Tuning a nanobody against a FecR domain-containing protein

Target sequence: MTSIQPATVPSAAVLSTWQSHTWDNGISLTQVSALDRVFVRTRNSLYEIIVSSPASGDVLVRGGEFFPEFTSARVAGATLGGSFLKLRSIHVGFRLELSLGQSFVLTSPVERIDVATDVSVSG

Starting nanobody sequence: QVQLQESGGGLVQAGGSLRLSCAASGGISGILVMAWFRQAPGKAREFAAGIRLTTGYTDYEDSVKGRFTISRDNAKNTMYLQMNSLKPEDTAVYYCAASRTISDDGDFGESGFSYWGKGTQVTVSS

Backbone model:
């Protein structure tokens, strides 16, 4: 396919477009194992994420200007900057929202996601 | 619960200087970004200057670059706007704004700010 298509995303203002979206270009944290590394390339930055608890979305994150050292955070989800959030997930074409207690970091749109599994023996 | 209080506005002749202050109080834990917006008579409110509290990164609207300087006193939870070489076009109500959300694309858009002061009037006479 030689198509140069804009990223397909739902409307930030229209819930039904979120319900009908296929969500097939990303990951849910329930799909990864504890201690997996997730590399998230955004338009502006690279984030390295170590998944501490897949069920809760707790992670250690390093990268970009906000995280010079690994910092405890939670993956809140994928968003377009409005009210709607795809919980506990990271998707190409969306911004990643990370929560840090009462604060939030919102990345530029995600362009690439790479998952590296910590393959210890018998793992 | 975050409360923002501006001060330092007033009447000044063109070419003069003013320093605005914004004191933040209340539940200020987790504020990551602060900014100044201004609204001239008959115009929409617009971004003037912003600062990311985590890194000290600053940005300015083009017409104020080189004349305005935003800064912060971390110990006092106070943000400042030093305004030099003031022009009549700088006449506006200046608003302090704050957010617990920060973005890595450097956007200081008005809709990203949840907490606003009541504003302070700056009038620059010719």
């Amino acid at each position: 396919m030689t198509s140069i298509q804009p990223a397909t995303v739902p409307s930030a203002a229209v819930l039904s477009t979120w319900q009908s979206h296929t969500w097939d270009n990303g990951i849910s944290l329930t799909q990864v194992s504890a201690l997996d590394r997730v590399f998230v390339r955004t338009r502006n930055s690279l984030y390295e994420i170590i998944v501490s608890s897949p069920a809760s979305g707790d992670v250690l994150v390093r990268g970009g200007e906000f995280f010079p050292e690994f910092t405890s955070a939670r993956v809140a989800g994928a968003t377009l900057g409005g009210s709607f959030l795809k919980l506990r997930s990271i998707h190409v074409g969306f911004r990643l929202e990370l929560s840090l207690g009462q604060s939030f970091v919102l990345t530029s749109p995600v362009e690439r996601i790479d998952v590296a599994t910590d393959v210890s023996v018998s793992g | 619960q975050v409360q923002l209080q501006e001060s330092g506005g007033g009447l000044v002749q063109a070419g003069g200087s003013l320093r605005l202050s914004c004191a933040a109080s209340g539940g200020i834990s987790g504020i990551l970004v602060m900014a100044w917006f201004r609204q001239a008579p008959g115009k929409a409110r617009e971004f003037a200057a912003g600062i990311r509290l985590t890194t000290g990164y600053t940005d300015y609207e083009d017409s104020v670059k080189g004349r305005f300087t935003i800064s912060r006193d971390n110990a006092k939870n106070t943000m400042y706007l030093q305004m030099n070489s003031l022009k009549p076009e700088d006449t506006a109500v200046y608003y302090c704004a704050a957010s617990r959300t920060i973005s890595d694309d450097g956007d200081f858009g008005e809709s990203g700010f949840s907490y606003w002061g009541k504003g302070t009037q700056v009038t620059v006479s010719s």

The target is a FecR protein domain-containing protein from unclassified Acidobacteriota, or possibly one domain of it. Its site comprises strand residues T42, S45, Y47, R95 and S103 through L106, and loop residues N44, E65, F66, F67, Q102, T107 and S108. All structures and changes in binding here are computed, not measured.

Numbering runs sequentially along each chain, with no antibody scheme. The numbers overlap at the interface, so target residues are always marked as such, and all others are the binder's.

At the start, CDR3 lies along a target strand, with R100, I102 and D104 making backbone hydrogen bonds to target F104 and L106. D104 also reaches a polar cluster of target T42, Y47 and S108. Salt bridges join D105 to target R95 and, in CDR2, R52 to target E65. In CDR1, G30 and L32 meet target S103. Each round makes one or more swaps in the best design so far, the incumbent.

Round 1 combines I102M, S103L, D104L and D105N in CDR3, and what they produce is weaker predicted binding. The variant has no reliable pose, so its contacts cannot be read. The swaps remove the side chains that bonded to the polar cluster and to target R95, a plausible cost, but no single swap can be blamed. The starting design stays.

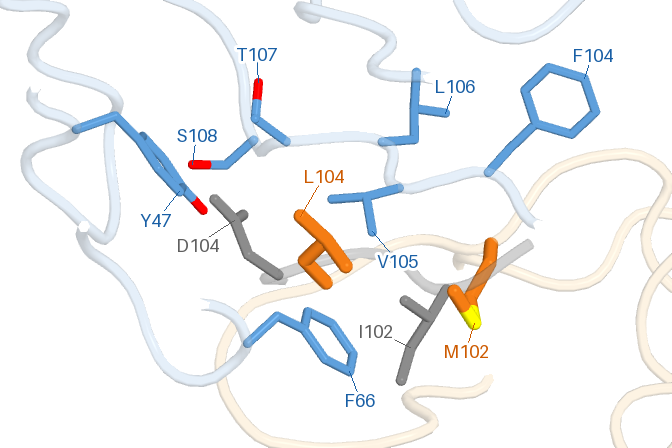
D104L and I102M near target Y47, F66 and F104 through S108, with old side chains gray, new ones orange and target residues blue. These views use one predicted model apiece and draw its polar contacts as dashes; the text counts only contacts that most of the models share.

Round 2 tries D104E, for which we'd expect binding far stronger than the incumbent's. Glutamate keeps the charge of aspartate and reaches one methylene farther. It retains the hydrogen bonds to target T42, Y47 and S108 and adds bonds to the side chain and backbone of target S45. It also rests against target N44 and Y47, giving up the contact with target F66 and a backbone bond to target N44. The extra length probably seats the carboxylate better among these hydrogen-bond donors. D104E is carried forward.

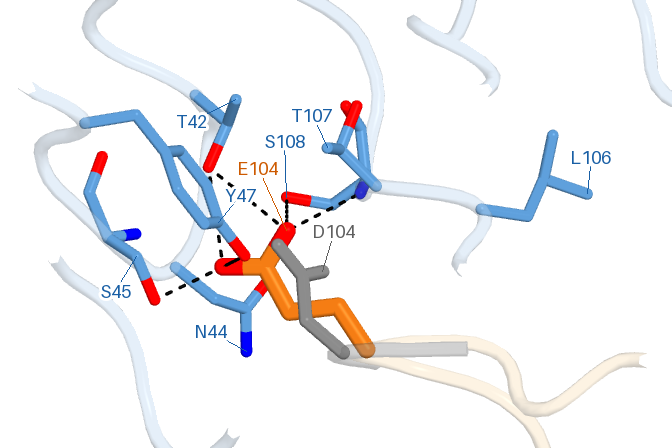
D104E among target T42, N44, S45, Y47 and S108.

Round 3 makes E104L, which seems to diminish predicted affinity. Leucine keeps the backbone bond to target L106 and leans on target F66 and V105, but its hydrocarbon side chain cannot bond to the polar cluster. The bridge from R52 to target E65 also goes. Hydrophobic contact appears to be a poor trade for that network, and E104 stays.

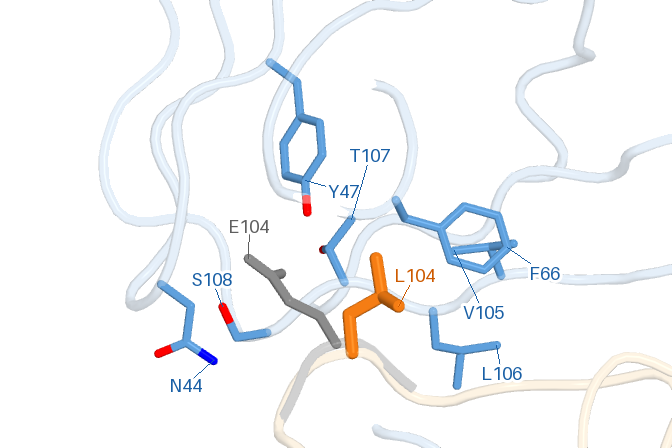
E104L with target Y47, F66, V105, L106 and S108.

Round 4 introduces D105N, and modeling suggests that the binder loses a great deal of affinity. Asparagine is about the size of aspartate but neutral. It gives up the salt bridge to target R95 and the contact with target S108, and hydrogen-bonds to target N44 instead. Next door, E104 loses its packing against target N44 and its bond to the backbone of target S45. The cost likely reflects both the missing charge pair and the disturbed neighbor. D105 is kept.

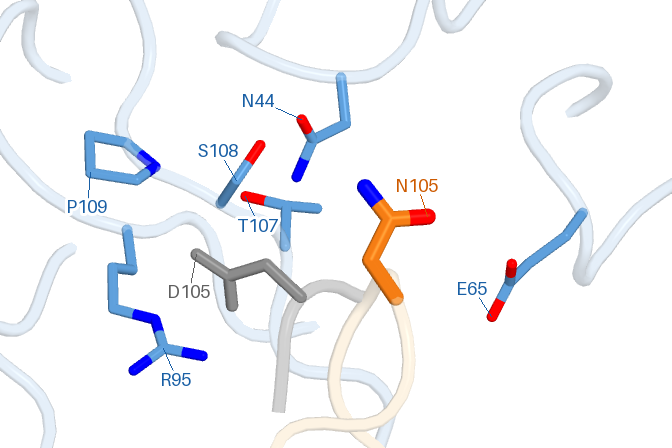
D105N with target N44, R95 and S108.

Round 5 tests T101D in CDR3: a probable large impairment of predicted binding. Threonine lay against the ring of target F104, while the aspartate variant cannot be placed with confidence. A charge is costly to strip of water beside a hydrophobic ring, and aspartate favors an extended backbone less than threonine does. Either could contribute. The swap is dropped.

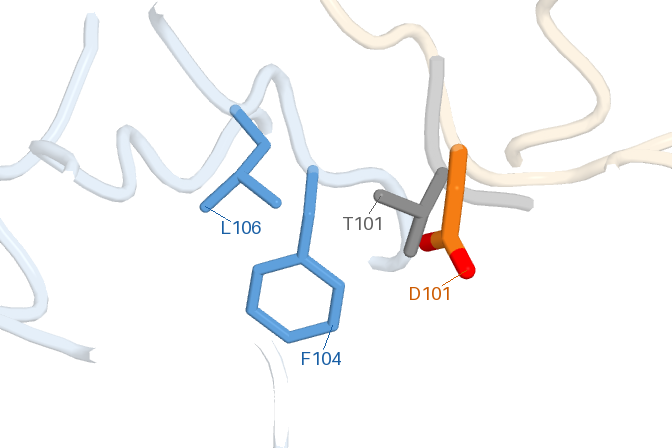
T101D beside target F104 and L106.

Round 6 makes E104Y, and the computed effect on binding is strongly negative. No dependable pose emerges. Tyrosine can hydrogen-bond, but a lone hydroxyl on a bulky ring presumably cannot replace a compact carboxylate accepting bonds from several directions. The incumbent stands.

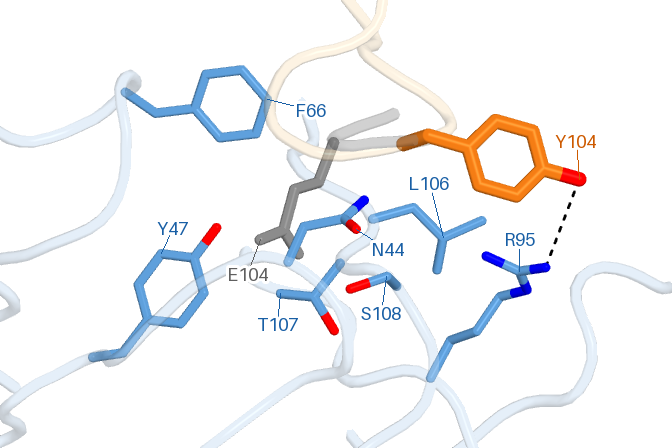
E104Y with target N44, Y47, F66, R95 and S108.

Round 7 combines R52K, T54K and T58I in CDR2 with I102V in CDR3, and together they produce tighter predicted binding. K52 keeps the salt bridge to target E65 and adds contact with target F66. K54 reaches the same ring, where threonine had no steady contact, and the unchanged T55 now settles against target E65 and F66. The smaller V102 preserves isoleucine's backbone bonds and its packing with target F66 and V105. Position 58 has no lasting target contact before or after.

Lysine's methylenes can lie along an aromatic ring, so fuller coverage of target F66 is a reasonable explanation, though no swap can be credited alone. All four enter the incumbent.

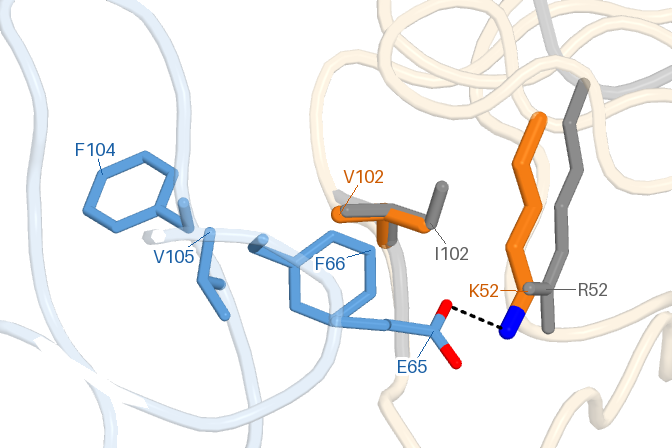
I102V and R52K with target E65, F66, F104 and V105.

Round 8 tries S103G in CDR3, for which we'd expect weaker binding than the incumbent's. By now this serine only grazes target F66, R95 and L106. Glycine loses the touch on target R95, and the salt bridge from D105 to that arginine disappears. A more flexible backbone may hold D105 less well, so a residue with little contact of its own can still matter. The serine stays.

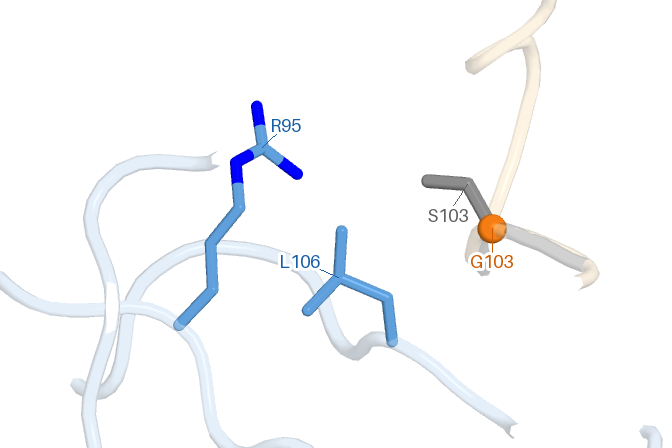
S103G near target R95 and L106.

Round 9 brings K54E, T101G, S103D and E104R, which together seem to diminish predicted affinity sharply. In the incumbent, K54 meets target F66, T101 meets target F104 and L106, S103 makes only light contact, and E104 fills the polar cluster. The variant has no trustworthy pose to compare. Reversing the charge at 104 is a natural suspect, but the effects cannot be separated. None of the swaps is kept.

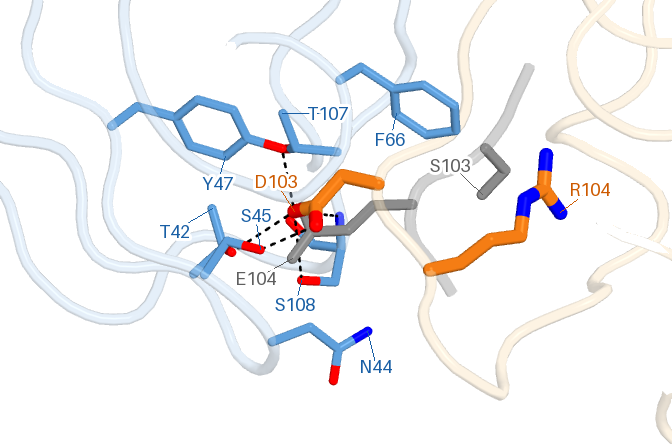
E104R and S103D with target T42, S45, Y47, F66 and S108.

Round 10 makes S29T in CDR1, and modeling suggests that the binder retains about the same affinity. Both residues merely brush target Q102, so the added methyl group appears to have little to act on. The incumbent is unchanged.

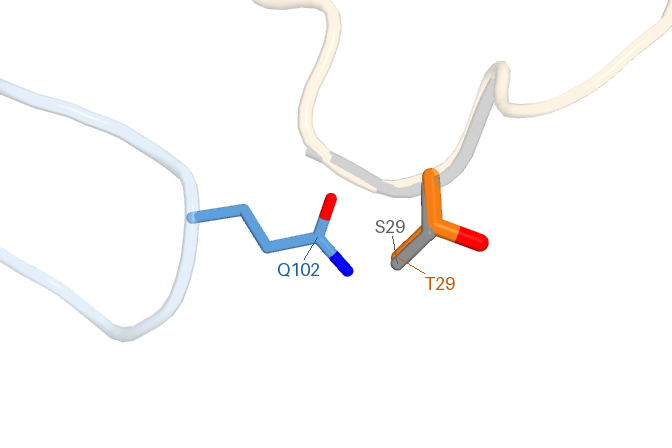
S29T beside target Q102.

Round 11 tests G30D, also in CDR1: a probable wash for predicted binding. The backbone hydrogen bond to target S103 survives. The new side chain lies against target Q102, but R100 loses its own contact with that residue, so gain and loss may cancel. G30 remains.

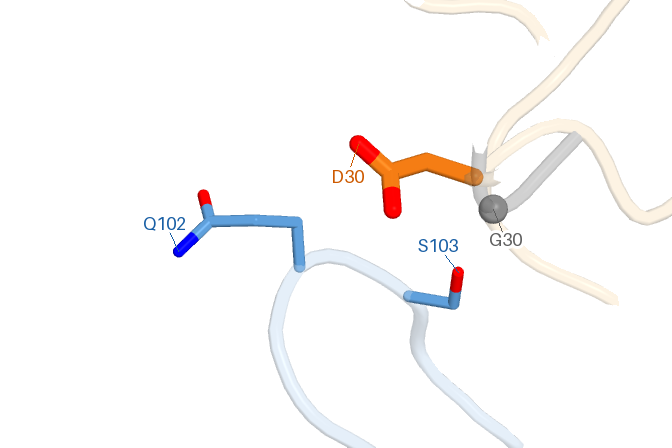
G30D with target Q102 and S103.

Round 12 combines L32R, K54V, T101I and D105M, and the modeled effect on binding is strongly negative. The old residues contacted target S103, F66, F104, L106 and R95, and the new ones cannot be located reliably. Methionine cannot form the salt bridge to target R95, which echoes round 4, although the other swaps may share the blame. All are discarded.

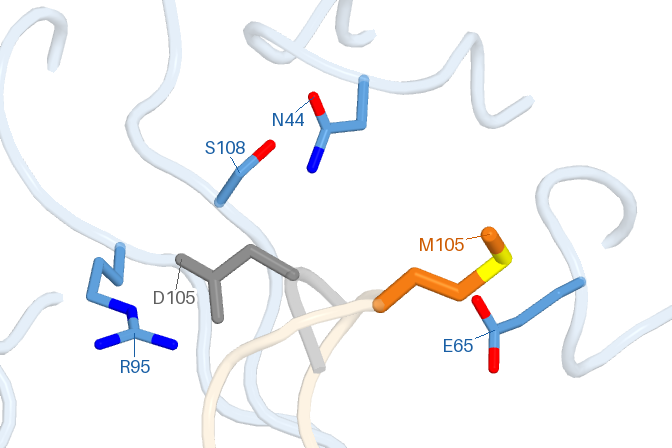
D105M with target N44, E65, R95 and S108.

Round 13 tries S103T, which produces essentially unaltered predicted binding. Threonine makes firmer contact with target L106 than serine did, while the bridge from K52 to target E65 drops out. These changes may offset each other, or neither may matter much. The incumbent keeps its serine.

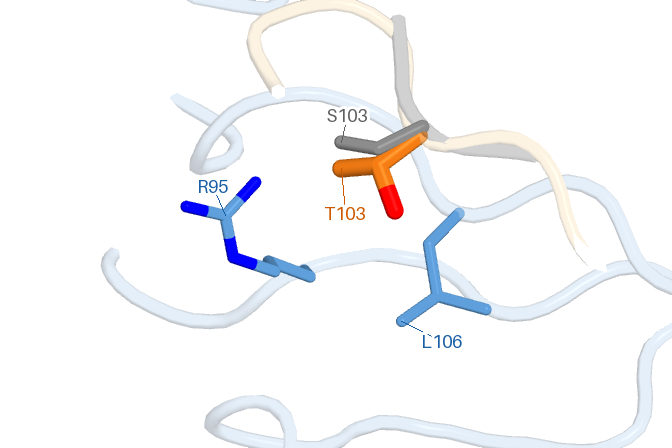
S103T near target R95 and L106.

Round 14 makes V102L, and we'd expect this variant to bind more weakly than the incumbent. Leucine holds the backbone bonds and the contact with target F66 but loses target V105, and K52 again parts from target E65. Valine and isoleucine both branch at the beta carbon, close to the backbone, and both reach target V105. Leucine branches farther out, which probably fits this strand pairing less well. V102 stays.

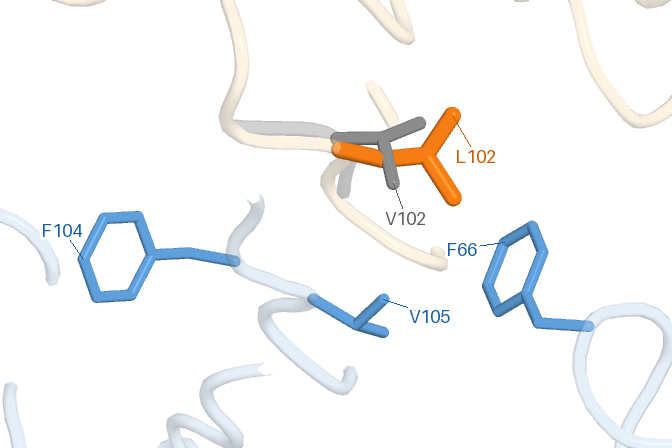
V102L with target F66, F104 and V105.

Round 15 introduces K52Y in CDR2, which seems to lower predicted affinity. Tyrosine still lies against target F66 but cannot form the salt bridge to target E65 that lysine and arginine both made. That suggests a positive charge helps here. Since round 13 lost the same bridge without a clear penalty, the bridge alone may not explain the result. K52 is retained.

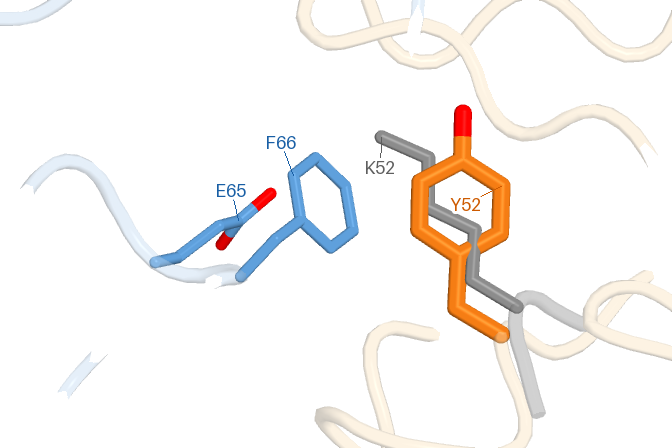
K52Y beside target E65 and F66.

Round 16 makes G106P in CDR3, and modeling suggests that the binder gains affinity. Glycine had no steady contact and proline only skims target N44, so the contacts do not explain the gain. Proline restricts the backbone and may steady the loop just after E104 and D105, reducing the cost of ordering it. G106P joins the incumbent.

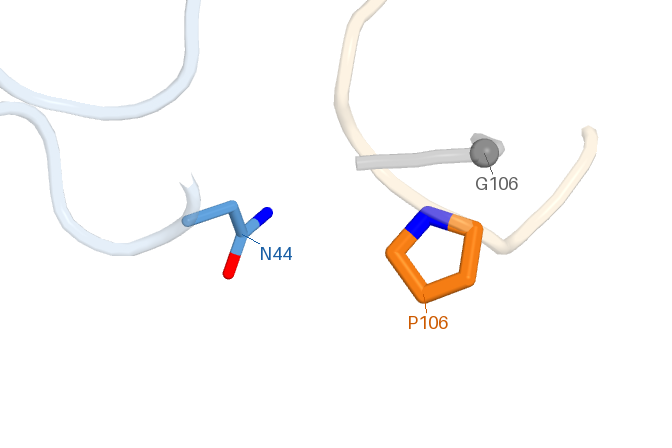
G106P near target N44.

Round 17 tests E104L in this new incumbent: a probable large impairment of predicted binding. Where glutamate bonded to target T42, S45, Y47 and S108, leucine makes no lasting contact, and the binder shifts to a different pose. The direction matches round 3 and supports reading E104 as an anchor that the later gains cannot replace. The swap is rejected.

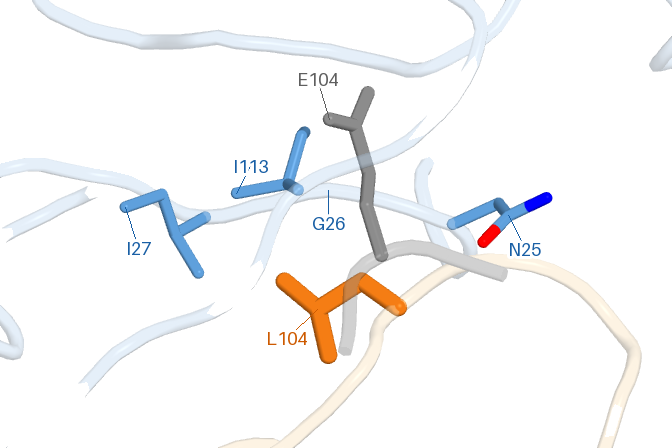
E104L with the old binder laid onto the new pose, showing target N25, G26, I27 and I113.

The best design overall is the one from round 16, carrying R52K, T54K, T58I, I102V, D104E and G106P. It is predicted to bind far better than the start, and its interface is modeled with confidence.

Final nanobody sequence: QVQLQESGGGLVQAGGSLRLSCAASGGISGILVMAWFRQAPGKAREFAAGIKLKTGYIDYEDSVKGRFTISRDNAKNTMYLQMNSLKPEDTAVYYCAASRTVSEDPDFGESGFSYWGKGTQVTVSS

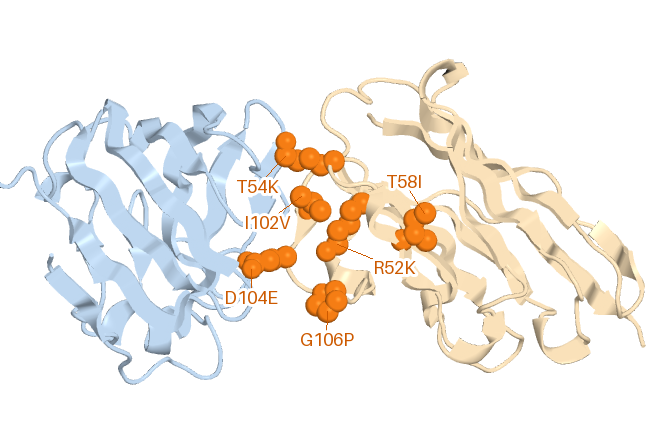
The whole final complex, with the target pale blue, the binder pale orange and the side chains that differ from the start as orange spheres.

For this target, the predictions favor a CDR3 whose backbone pairs with target F104 and L106 through positions 100, 102 and 104, and which presents two acidic side chains. Glutamate at 104 bonds to target T42, S45, Y47 and S108, and does far better than the shorter aspartate. Aspartate at 105 pairs with target R95. Around them, the favored residues are threonine at 101 against target F104, a beta-branched hydrophobic residue at 102 against target F66 and V105, serine or threonine at 103, and proline at 106.

In CDR2, the predictions favor covering target E65 and F66, as K54 and T55 do, though that evidence comes from a group of swaps. Lysine is preferred to tyrosine at 52, even though its salt bridge is not a steady feature of the final model. CDR1 accepts the swaps tried at 29 and 30 without benefit. The changes to avoid are leucine or tyrosine at 104, loss of the charge at 105, aspartate at 101, leucine at 102 and glycine at 103.